# Designing an antibody Fv against GroES

The target is the bacterial co-chaperonin GroES.

Target sequence: MKIRPLHDRVIIKRKEAESKSAGGIVLTGSAAGKSTRGKVLAVGNGRILDNGETKPLDVKIGDIVIFNDGYGVKVEKIDNDEVLIMSESDILAIVEK

Starting Fv, with each chain numbered sequentially: VH: QVQLVQSGAEVKKPGSSVKVSCKASGGSVSELGISWVRQAPGQGLEWMGWIFPKYNAKNYAQKFQGRVIITADESSNTAYMELNSLKSEDTAVYYCAKAFDDGGEFYLLLLDGPLDIWGQGTMVTVSS VL: DIVLTQTPLSLPVSLGDQASISCRSSQSILDVFGHDTLHWYLQKPGQSPKLLIYKVSNRYSGVPDRFSGSGSGTDFTLKISRVEAEDLGVYFCSQSNDDYPGTFGAGTKLELK

A model of the two together, with the target as the first chain:
Amino acid sequence: MKIRPLHDRVIIKRKEAESKSAGGIVLTGSAAGKSTRGKVLAVGNGRILDNGETKPLDVKIGDIVIFNDGYGVKVEKIDNDEVLIMSESDILAIVEK
Amino acid sequence: QVQLVQSGAEVKKPGSSVKVSCKASGGSVSELGISWVRQAPGQGLEWMGWIFPKYNAKNYAQKFQGRVIITADESSNTAYMELNSLKSEDTAVYYCAKAFDDGGEFYLLLLDGPLDIWGQGTMVTVSS
Amino acid sequence: DIVLTQTPLSLPVSLGDQASISCRSSQSILDVFGHDTLHWYLQKPGQSPKLLIYKVSNRYSGVPDRFSGSGSGTDFTLKISRVEAEDLGVYFCSQSNDDYPGTFGAGTKLELK
Repeated sequence: MKIRPLHDRVIIKRKEAESKSAGGIVLTGSAAGKSTRGKVLAVGNGRILDNGETKPLDVKIGDIVIFNDGYGVKVEKIDNDEVLIMSESDILAIVEK
Repeated sequence: QVQLVQSGAEVKKPGSSVKVSCKASGGSVSELGISWVRQAPGQGLEWMGWIFPKYNAKNYAQKFQGRVIITADESSNTAYMELNSLKSEDTAVYYCAKAFDDGGEFYLLLLDGPLDIWGQGTMVTVSS
Repeated sequence: DIVLTQTPLSLPVSLGDQASISCRSSQSILDVFGHDTLHWYLQKPGQSPKLLIYKVSNRYSGVPDRFSGSGSGTDFTLKISRVEAEDLGVYFCSQSNDDYPGTFGAGTKLELK
């Protein structure tokens, strides 16, 4: 019962935004904006090219990414968890360690 | 039921390399998250890295980055761990182990999950 | 790296005793879905580790119900209600959160008095 996105799509879990100020004061929901960082939960098999071959994604399961939280990002509820489904093109950067 | 069988014990000199095999049966190695864990004599367990061949994904513990290479060969249904530039402190039993699939919706939970099926271990001794 | 501190390091028992082993993490071990990723293994002499408990309190298949796990935050406990000879060996806790490499505690040797 695994969920796999199609083509060059990825499924991510948004990382929680910092809910405290630098002084440790707890911020309310309106002050703690939504994070644009996420953990990659699943990746598609890749983009199907004109010649029929599949170009794998550069993004891998387990990566921390910075993404463009705009049009084309689908919010979905799976097993009581909110996840984001987006194209690889909506991912701006991989946070390397 | 998946089973993992490892290659035999090895004795190596400092500066050399070792490549330990881990053959899967009862399932395809490409469908498994395989971790490598070592245990020095009388010591605890130390995570080295993992591979999930289906997603061409692997990760190495920072301590071993640059010295360890974890691979899988689908045709032989075998995972491998190669450790280079061996030192005496690399003397240990090396285990491969399968990540436990508890039925969750995402493969991420398999990569960082507990290890339910372990190989028998491979003793690697590094001595002059 | 997240350090797991097990206490005690050696636990002498008589058969039939209750045994309790503690594991404390140096920081949160929650996964991205908010589950504590604390697991317990038993390694008998000359054998590979065997999974007993995963995600704090879930018994792995075939593990007797005399084994139970509990805890939250950074403090976790494994209990054996009635120790049997087959339970002797070294118990390891481990964590597998999403942000750091997996780590193991140093082990607790359960042995006869």

All structures and binding effects described here are computed predictions, and none is an experimental measurement.

## 1. Heavy N56A

Problem: What happens when heavy N56A trims an asparagine in CDR-H2 to alanine?

Solution: The substitution is predicted to be harmless but no improvement, so the starting design remains the reference, the best design so far. Both side chains only graze target Lys60, which suggests that the amide contributes little here.

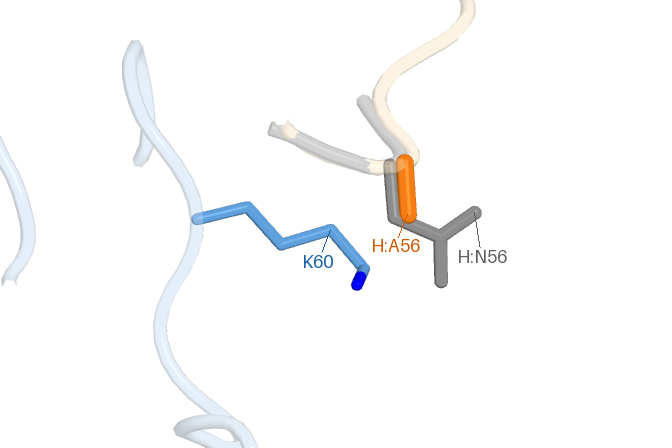
Heavy N56A beside target Lys60, with the old side chain in gray, the new one in orange and the target in blue. These views use one predicted model apiece and draw its polar contacts as dashes; the discussion ignores those that don't recur across predictions.

## 2. Heavy A57N

Problem: One position along, what does heavy A57N do by adding an amide?

Solution: It is expected to enhance affinity, and this candidate becomes the reference. Heavy Ala57 only brushes target Lys60, whereas Asn57 forms a hydrogen bond to the backbone of target Ile61. A methyl side chain cannot make that bond, which is the likely source of the gain.

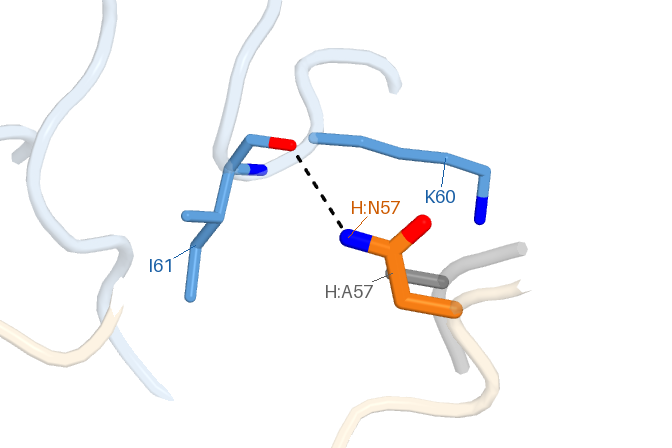
Heavy A57N with target Lys60 and Ile61.

## 3. Heavy L111M and light D99I

Problem: How does the design fare with heavy L111M in CDR-H3 and light D99I in CDR-L3?

Solution: The pair brings a predicted loss and is dropped. Heavy Met111 rests against target Ile61 much as leucine does. Light Asp99, however, forms salt bridges with target Lys15 and Lys39, and the uncharged Ile99 hardly reaches either. Losing those charge pairs is the likelier cause, although neither substitution is tested alone.

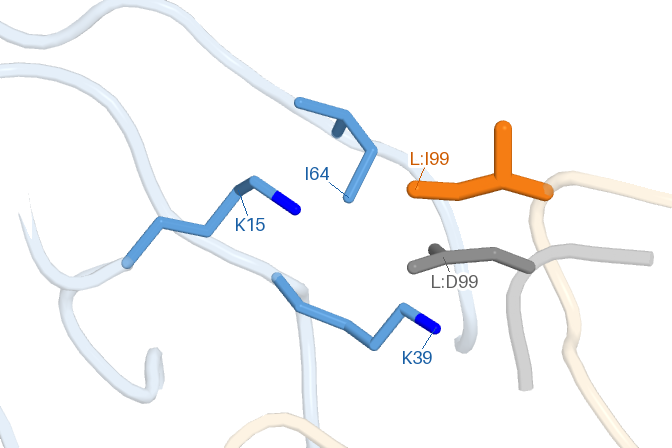
Light D99I with target Lys15, Lys39 and Ile64.

## 4. Heavy L108I

Problem: Does it matter if heavy L108I moves the branch point of a CDR-H3 side chain?

Solution: Predicted affinity is about the same, and the reference keeps its leucine. Either residue lies against target Lys39, Leu41 and Ile61 and shares a backbone hydrogen bond with Leu41. Isoleucine also reaches target Gly62, to no evident benefit. The site appears to accept both hydrophobic shapes.

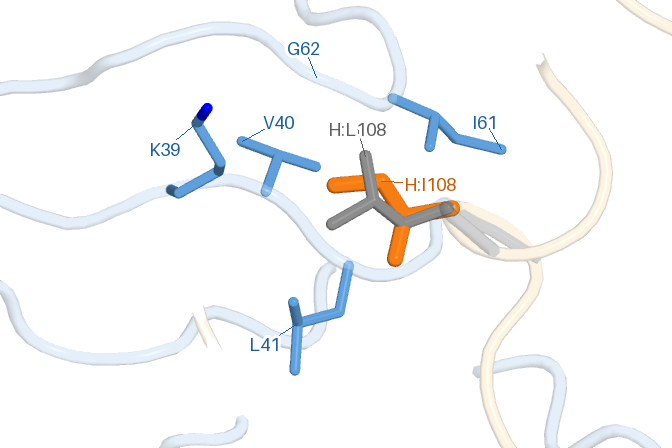
Heavy L108I among target Lys39, Val40, Leu41, Ile61 and Gly62.

## 5. Heavy Y107N

Problem: What follows when heavy Y107N swaps an aromatic ring in CDR-H3 for a small amide?

Solution: The substitution is predicted to be harmful and is not kept. Heavy Tyr107 spans target Lys2, Arg4 and Ile61, while Asn107 finds no lasting partner, probably because it lacks the ring's reach and surface.

The binder also shifts. Heavy Asp101 loses its salt bridge to target Lys2, heavy Gly104 loses its hydrogen bond to the same residue, and heavy Tyr55 leaves target Val43. New contacts, including a hydrogen bond from heavy Asn57 to target Asp63, apparently do not compensate.

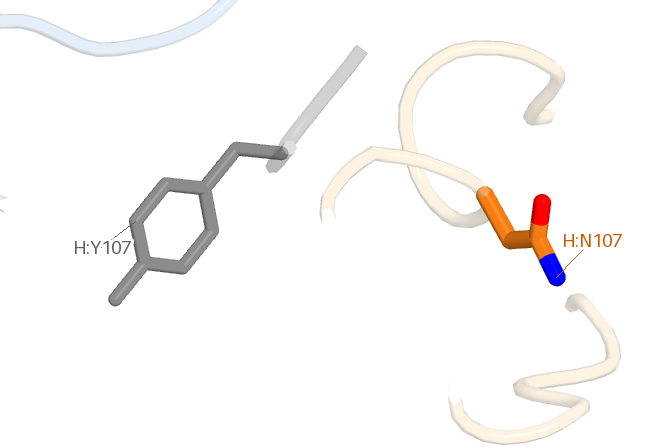
Heavy Y107N, with the old binder laid onto the new pose and no target residue near enough to draw.

## 6. Light D98R

Problem: What is the effect of reversing a charge in CDR-L3 with light D98R?

Solution: It is expected to reduce affinity, so the aspartate stays. Light Asp98 sits against target Lys39 and holds it with both a salt bridge and a backbone hydrogen bond. Arg98 keeps no stable contact with the target. A long, positive side chain seems a poor match for this lysine.

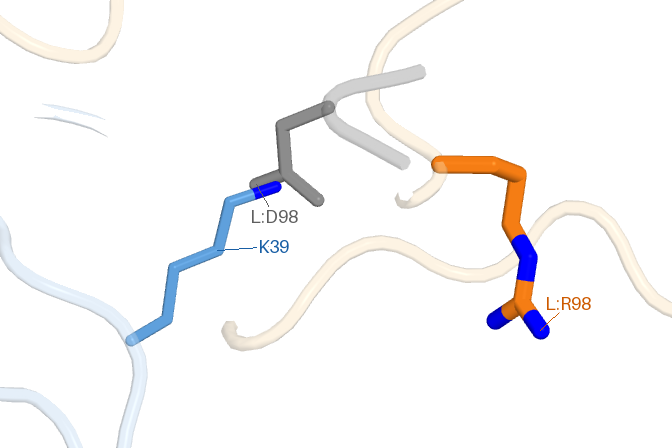
Light D98R with target Lys39.

## 7. Heavy L110P

Problem: How does CDR-H3 respond when heavy L110P restricts its backbone with a proline?

Solution: The change is predicted to be neutral, and the reference stands. Heavy Leu110 leans on target Lys2, whereas Pro110 only skims target Lys39.

Neighbouring residues trade contacts. Heavy Leu108 loses its packing against target Lys39, Leu41 and Ile61, but heavy Leu109 picks up Ile61 and a backbone hydrogen bond to Lys39, and heavy Phe106 reaches target Ala42. These changes may roughly cancel.

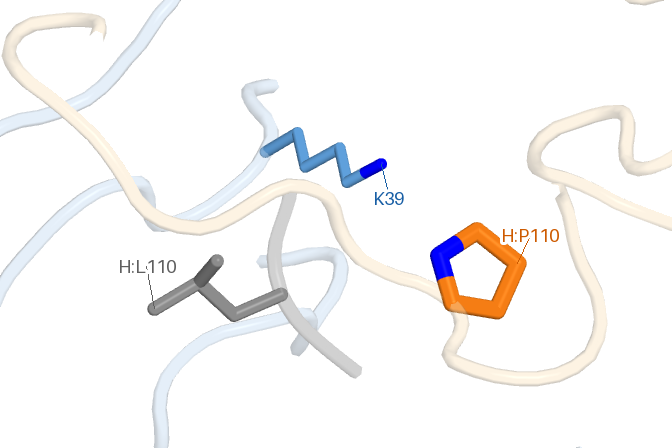
Heavy L110P with target Lys39, the old binder laid onto the new pose.

## 8. Heavy E105P

Problem: What about a proline earlier in the same loop, through heavy E105P?

Solution: This is a predicted gain, and the candidate becomes the new reference. Heavy Glu105 touches target Ile3 and Ile78 and shares a backbone hydrogen bond with Ile3, but it places a negative charge near target Asp79. Pro105 keeps those interactions and settles against Asp79 as well. Relief of charge repulsion is a plausible explanation, and the ring may also steady the loop.

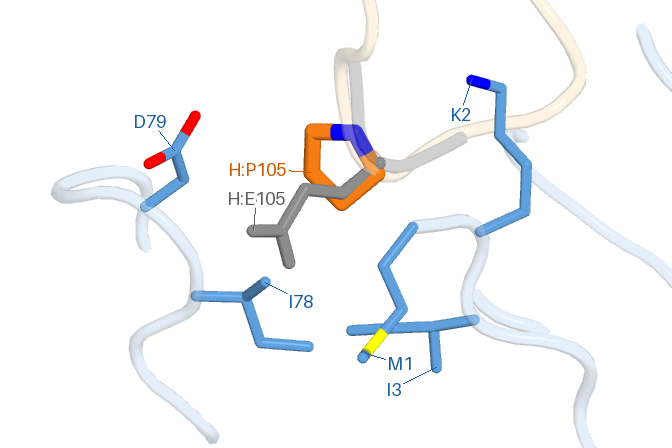
Heavy E105P with target Met1, Lys2, Ile3, Ile78 and Asp79.

## 9. Heavy L108I

Problem: With heavy Pro105 now in place, what does heavy L108I do?

Solution: It is again predicted to be harmless, without displacing the reference. Isoleucine preserves the contacts with target Lys39, Leu41 and Ile61, including the backbone bond to Leu41, and adds Gly62. Elsewhere, light Phe33 loses touch with target Lys13, with little net effect.

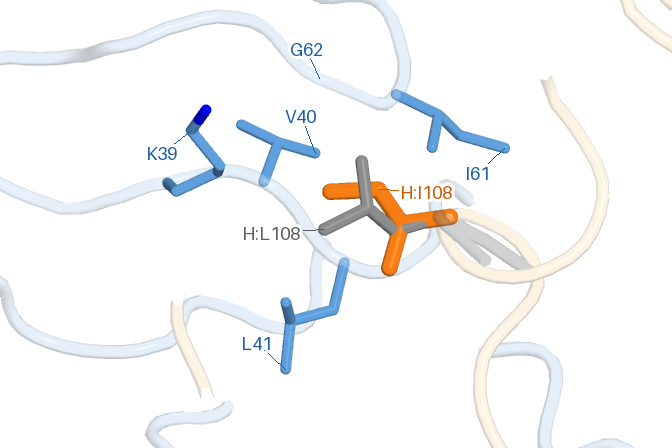
Heavy L108I with target Lys39, Val40, Leu41, Ile61 and Gly62.

## 10. Heavy F52W

Problem: What comes of enlarging an aromatic residue in CDR-H2 with heavy F52W?

Solution: The result is a predicted loss, and phenylalanine is retained. Neither ring contacts the target consistently, so direct interactions do not explain it.

The effect may be indirect, with the larger ring disturbing nearby loops. Heavy Tyr55 loses target Val43, and heavy Tyr107 loses both target Arg4 and the backbone hydrogen bond it makes to target Leu41 in the reference. Heavy Asn56 does gain a backbone hydrogen bond to target Lys60.

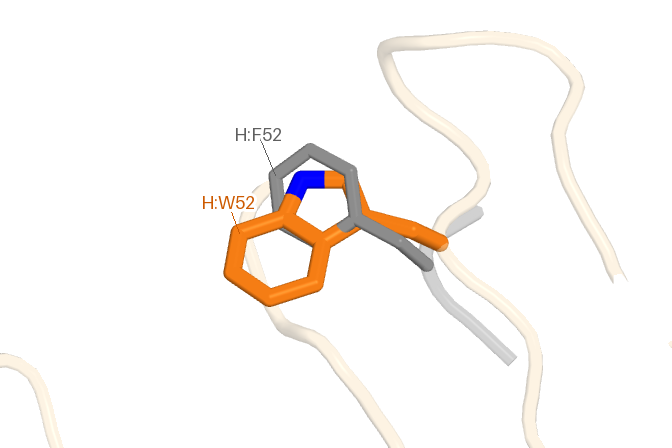
Heavy F52W, with no target residue close enough to be shown.

## 11. Heavy F106W and light V32D

Problem: What happens when heavy F106W in CDR-H3 is paired with light V32D in CDR-L1?

Solution: The pair is expected to reduce affinity sharply and is discarded. Heavy Phe106 nestles among target Ile11, Leu41, Ile78 and Val83. Trp106 gives up Val83 and forms a hydrogen bond to target Asp81. Light Val32 lies against target Lys13 and Lys39, while Asp32 makes salt bridges with Lys15 and Lys39.

Meanwhile, heavy Pro105 loses its packing against target Ile3, and heavy Tyr107 loses target Arg4 and its backbone bond to Leu41. The new polar interactions may not repay the disturbed fit, but the blame cannot be divided between the substitutions.

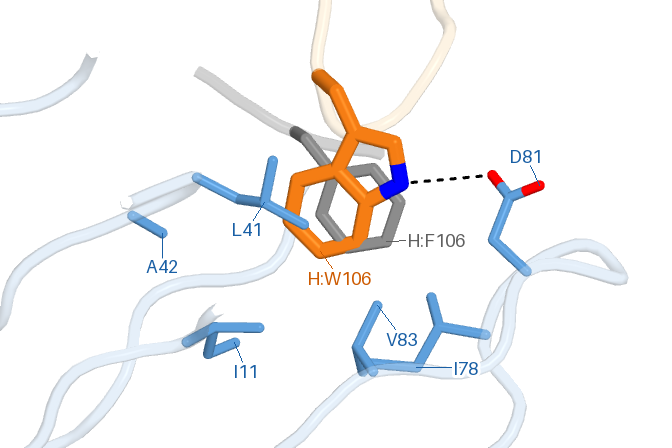
Heavy F106W with target Ile11, Leu41, Ala42, Ile78, Asp81 and Val83.

## 12. Heavy Y107P

Problem: How does heavy Y107P, a proline in place of the CDR-H3 tyrosine, affect the design?

Solution: It is predicted to be harmful, leaving the reference unchanged. Heavy Pro107 touches target Ala42 and Ile61, but gives up the tyrosine's contacts with Lys2 and Arg4 and its backbone bond to Leu41. Next door, heavy Leu108 loses target Lys39 and its own backbone bond to Leu41, though some new contacts form elsewhere.

Asparagine also fares worse at this position, so the missing aromatic ring is a likely common cause. Proline's constrained backbone may add to the cost.

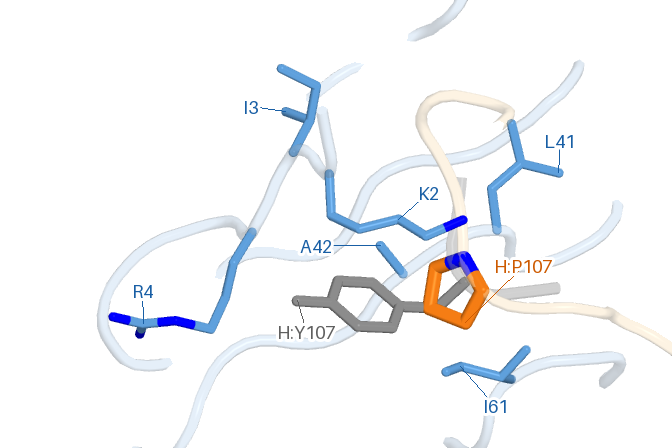
Heavy Y107P with target Lys2, Ile3, Arg4, Leu41, Ala42 and Ile61.

## 13. Heavy Y55W and heavy N57G

Problem: What if heavy Y55W enlarges one CDR-H2 side chain while heavy N57G removes another?

Solution: Together they give a predicted loss, and neither is carried forward. Heavy Trp55 keeps the tyrosine's contacts with target Val43 and Ile61 and extends to Arg4. Heavy Gly57 loses the asparagine's contact with target Lys60 and its hydrogen bond to the Ile61 backbone. Candidate 2 suggests that this bond matters, although a cost from the tryptophan cannot be excluded.

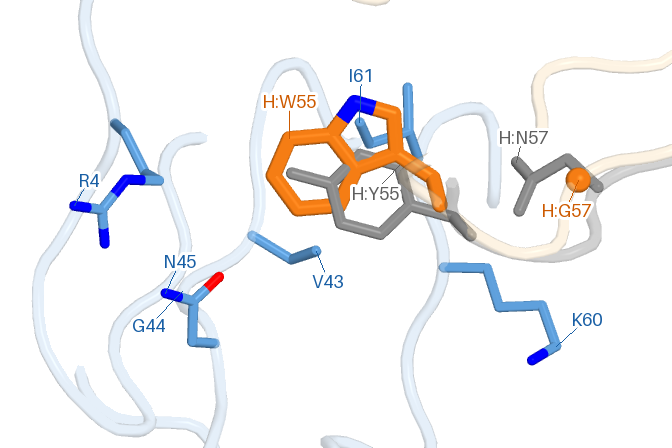
Heavy Y55W and N57G with target residues including Arg4, Val43, Lys60 and Ile61.

## 14. Heavy L108I and heavy L109E

Problem: What does heavy L108I do alongside heavy L109E, which adds a negative charge to CDR-H3?

Solution: The combination is predicted to be helpful and becomes the reference. Heavy Ile108 retains the leucine's contacts with target Lys39, Leu41 and Ile61 and the backbone bond to Leu41. Heavy position 109 has no persistent target contact as either leucine or glutamate, and heavy Tyr107 loses target Ile61.

L108I alone is neutral on the same background in candidate 9, which points to Glu109, by itself or together with Ile108. The contacts do not explain the gain. Glutamate may simply suit a position near a lysine-rich surface.

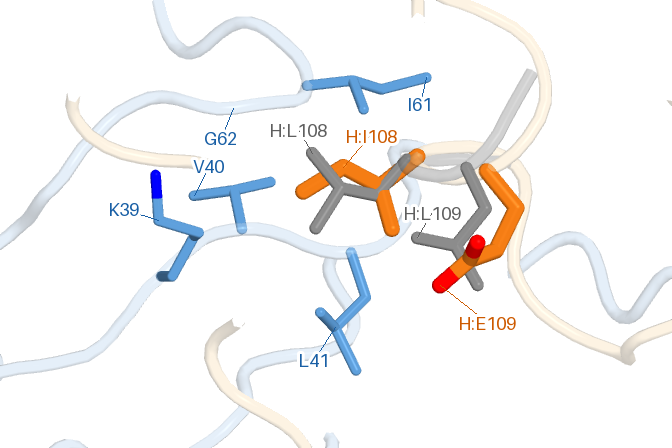
Heavy L108I and L109E with target Lys39, Val40, Leu41, Ile61 and Gly62.

## 15. Heavy F52W and heavy Y107P

Problem: How do heavy F52W in CDR-H2 and heavy Y107P in CDR-H3 behave together?

Solution: They are expected to reduce affinity, so the reference holds. Heavy Trp52 now reaches target Ile61, where Phe52 has no regular contact. Heavy Pro107 meets target Ala42 and Ile61 but lacks the tyrosine's contacts with Lys2, Ile3 and Arg4 and its backbone bond to Leu41.

Heavy Pro105 also loses its packing against target Ile3, and heavy Leu110 leaves target Lys2. A looser fit along the target's N-terminus may be responsible. Each substitution is unfavorable alone on the previous reference, so both could contribute.

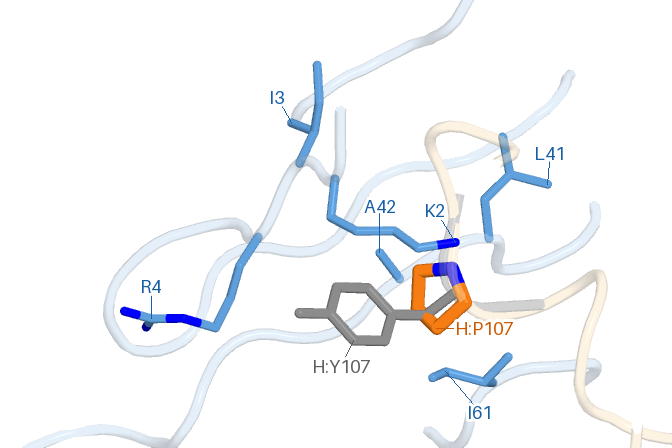
Heavy Y107P beside target Lys2, Ile3, Arg4, Leu41, Ala42 and Ile61.

## What GroES wants from a binder

The best design is candidate 14, a large predicted gain over the start. It carries heavy A57N, E105P, L108I and L109E, with the light chain unchanged.

Final sequence: VH: QVQLVQSGAEVKKPGSSVKVSCKASGGSVSELGISWVRQAPGQGLEWMGWIFPKYNNKNYAQKFQGRVIITADESSNTAYMELNSLKSEDTAVYYCAKAFDDGGPFYIELLDGPLDIWGQGTMVTVSS VL: DIVLTQTPLSLPVSLGDQASISCRSSQSILDVFGHDTLHWYLQKPGQSPKLLIYKVSNRYSGVPDRFSGSGSGTDFTLKISRVEAEDLGVYFCSQSNDDYPGTFGAGTKLELK

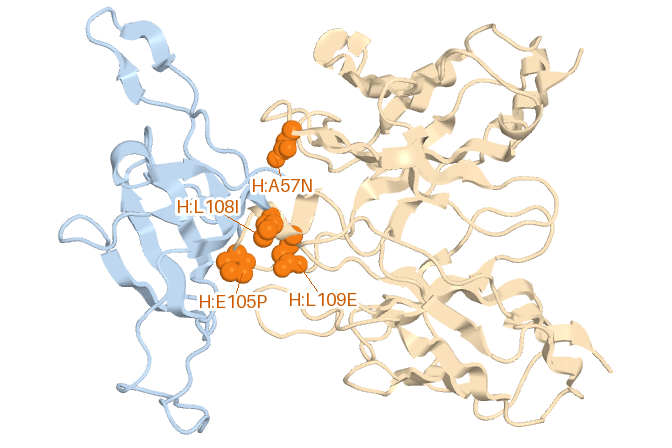
The whole final complex, with the target in pale blue, the binder in pale orange and side chains that differ from the start as orange spheres.

The predictions favor an interface centered on a largely hydrophobic stretch of heavy CDR-H3. Proline is preferred to glutamate at heavy 105, beside target Asp79. Heavy Phe106 fits the patch formed by target Ile11, Leu41, Ile78 and Val83, and heavy Tyr107 lies along target Lys2 to Arg4. Heavy 108 takes leucine or isoleucine and, like Tyr107, bonds to the backbone of target Leu41. Glutamate is favored at heavy 109, at least beside Ile108.

Around this core, the models favor heavy Asn57 for its hydrogen bond to the target Ile61 backbone, with heavy Tyr55 resting on target Val43 and Ile61. Acidic side chains at light 98 and 99 complement the positive patch at target Lys15 and Lys39.

The predictions argue against replacing heavy Tyr107 with asparagine or proline, enlarging heavy Phe52 to tryptophan, or putting arginine at light 98. Tryptophan at heavy 106 and a hydrophobic residue at light 99 also look risky, though each is tried only with a second substitution. Across these candidates, added contacts tend not to improve predicted binding when they come at the expense of the fit of CDR-H3.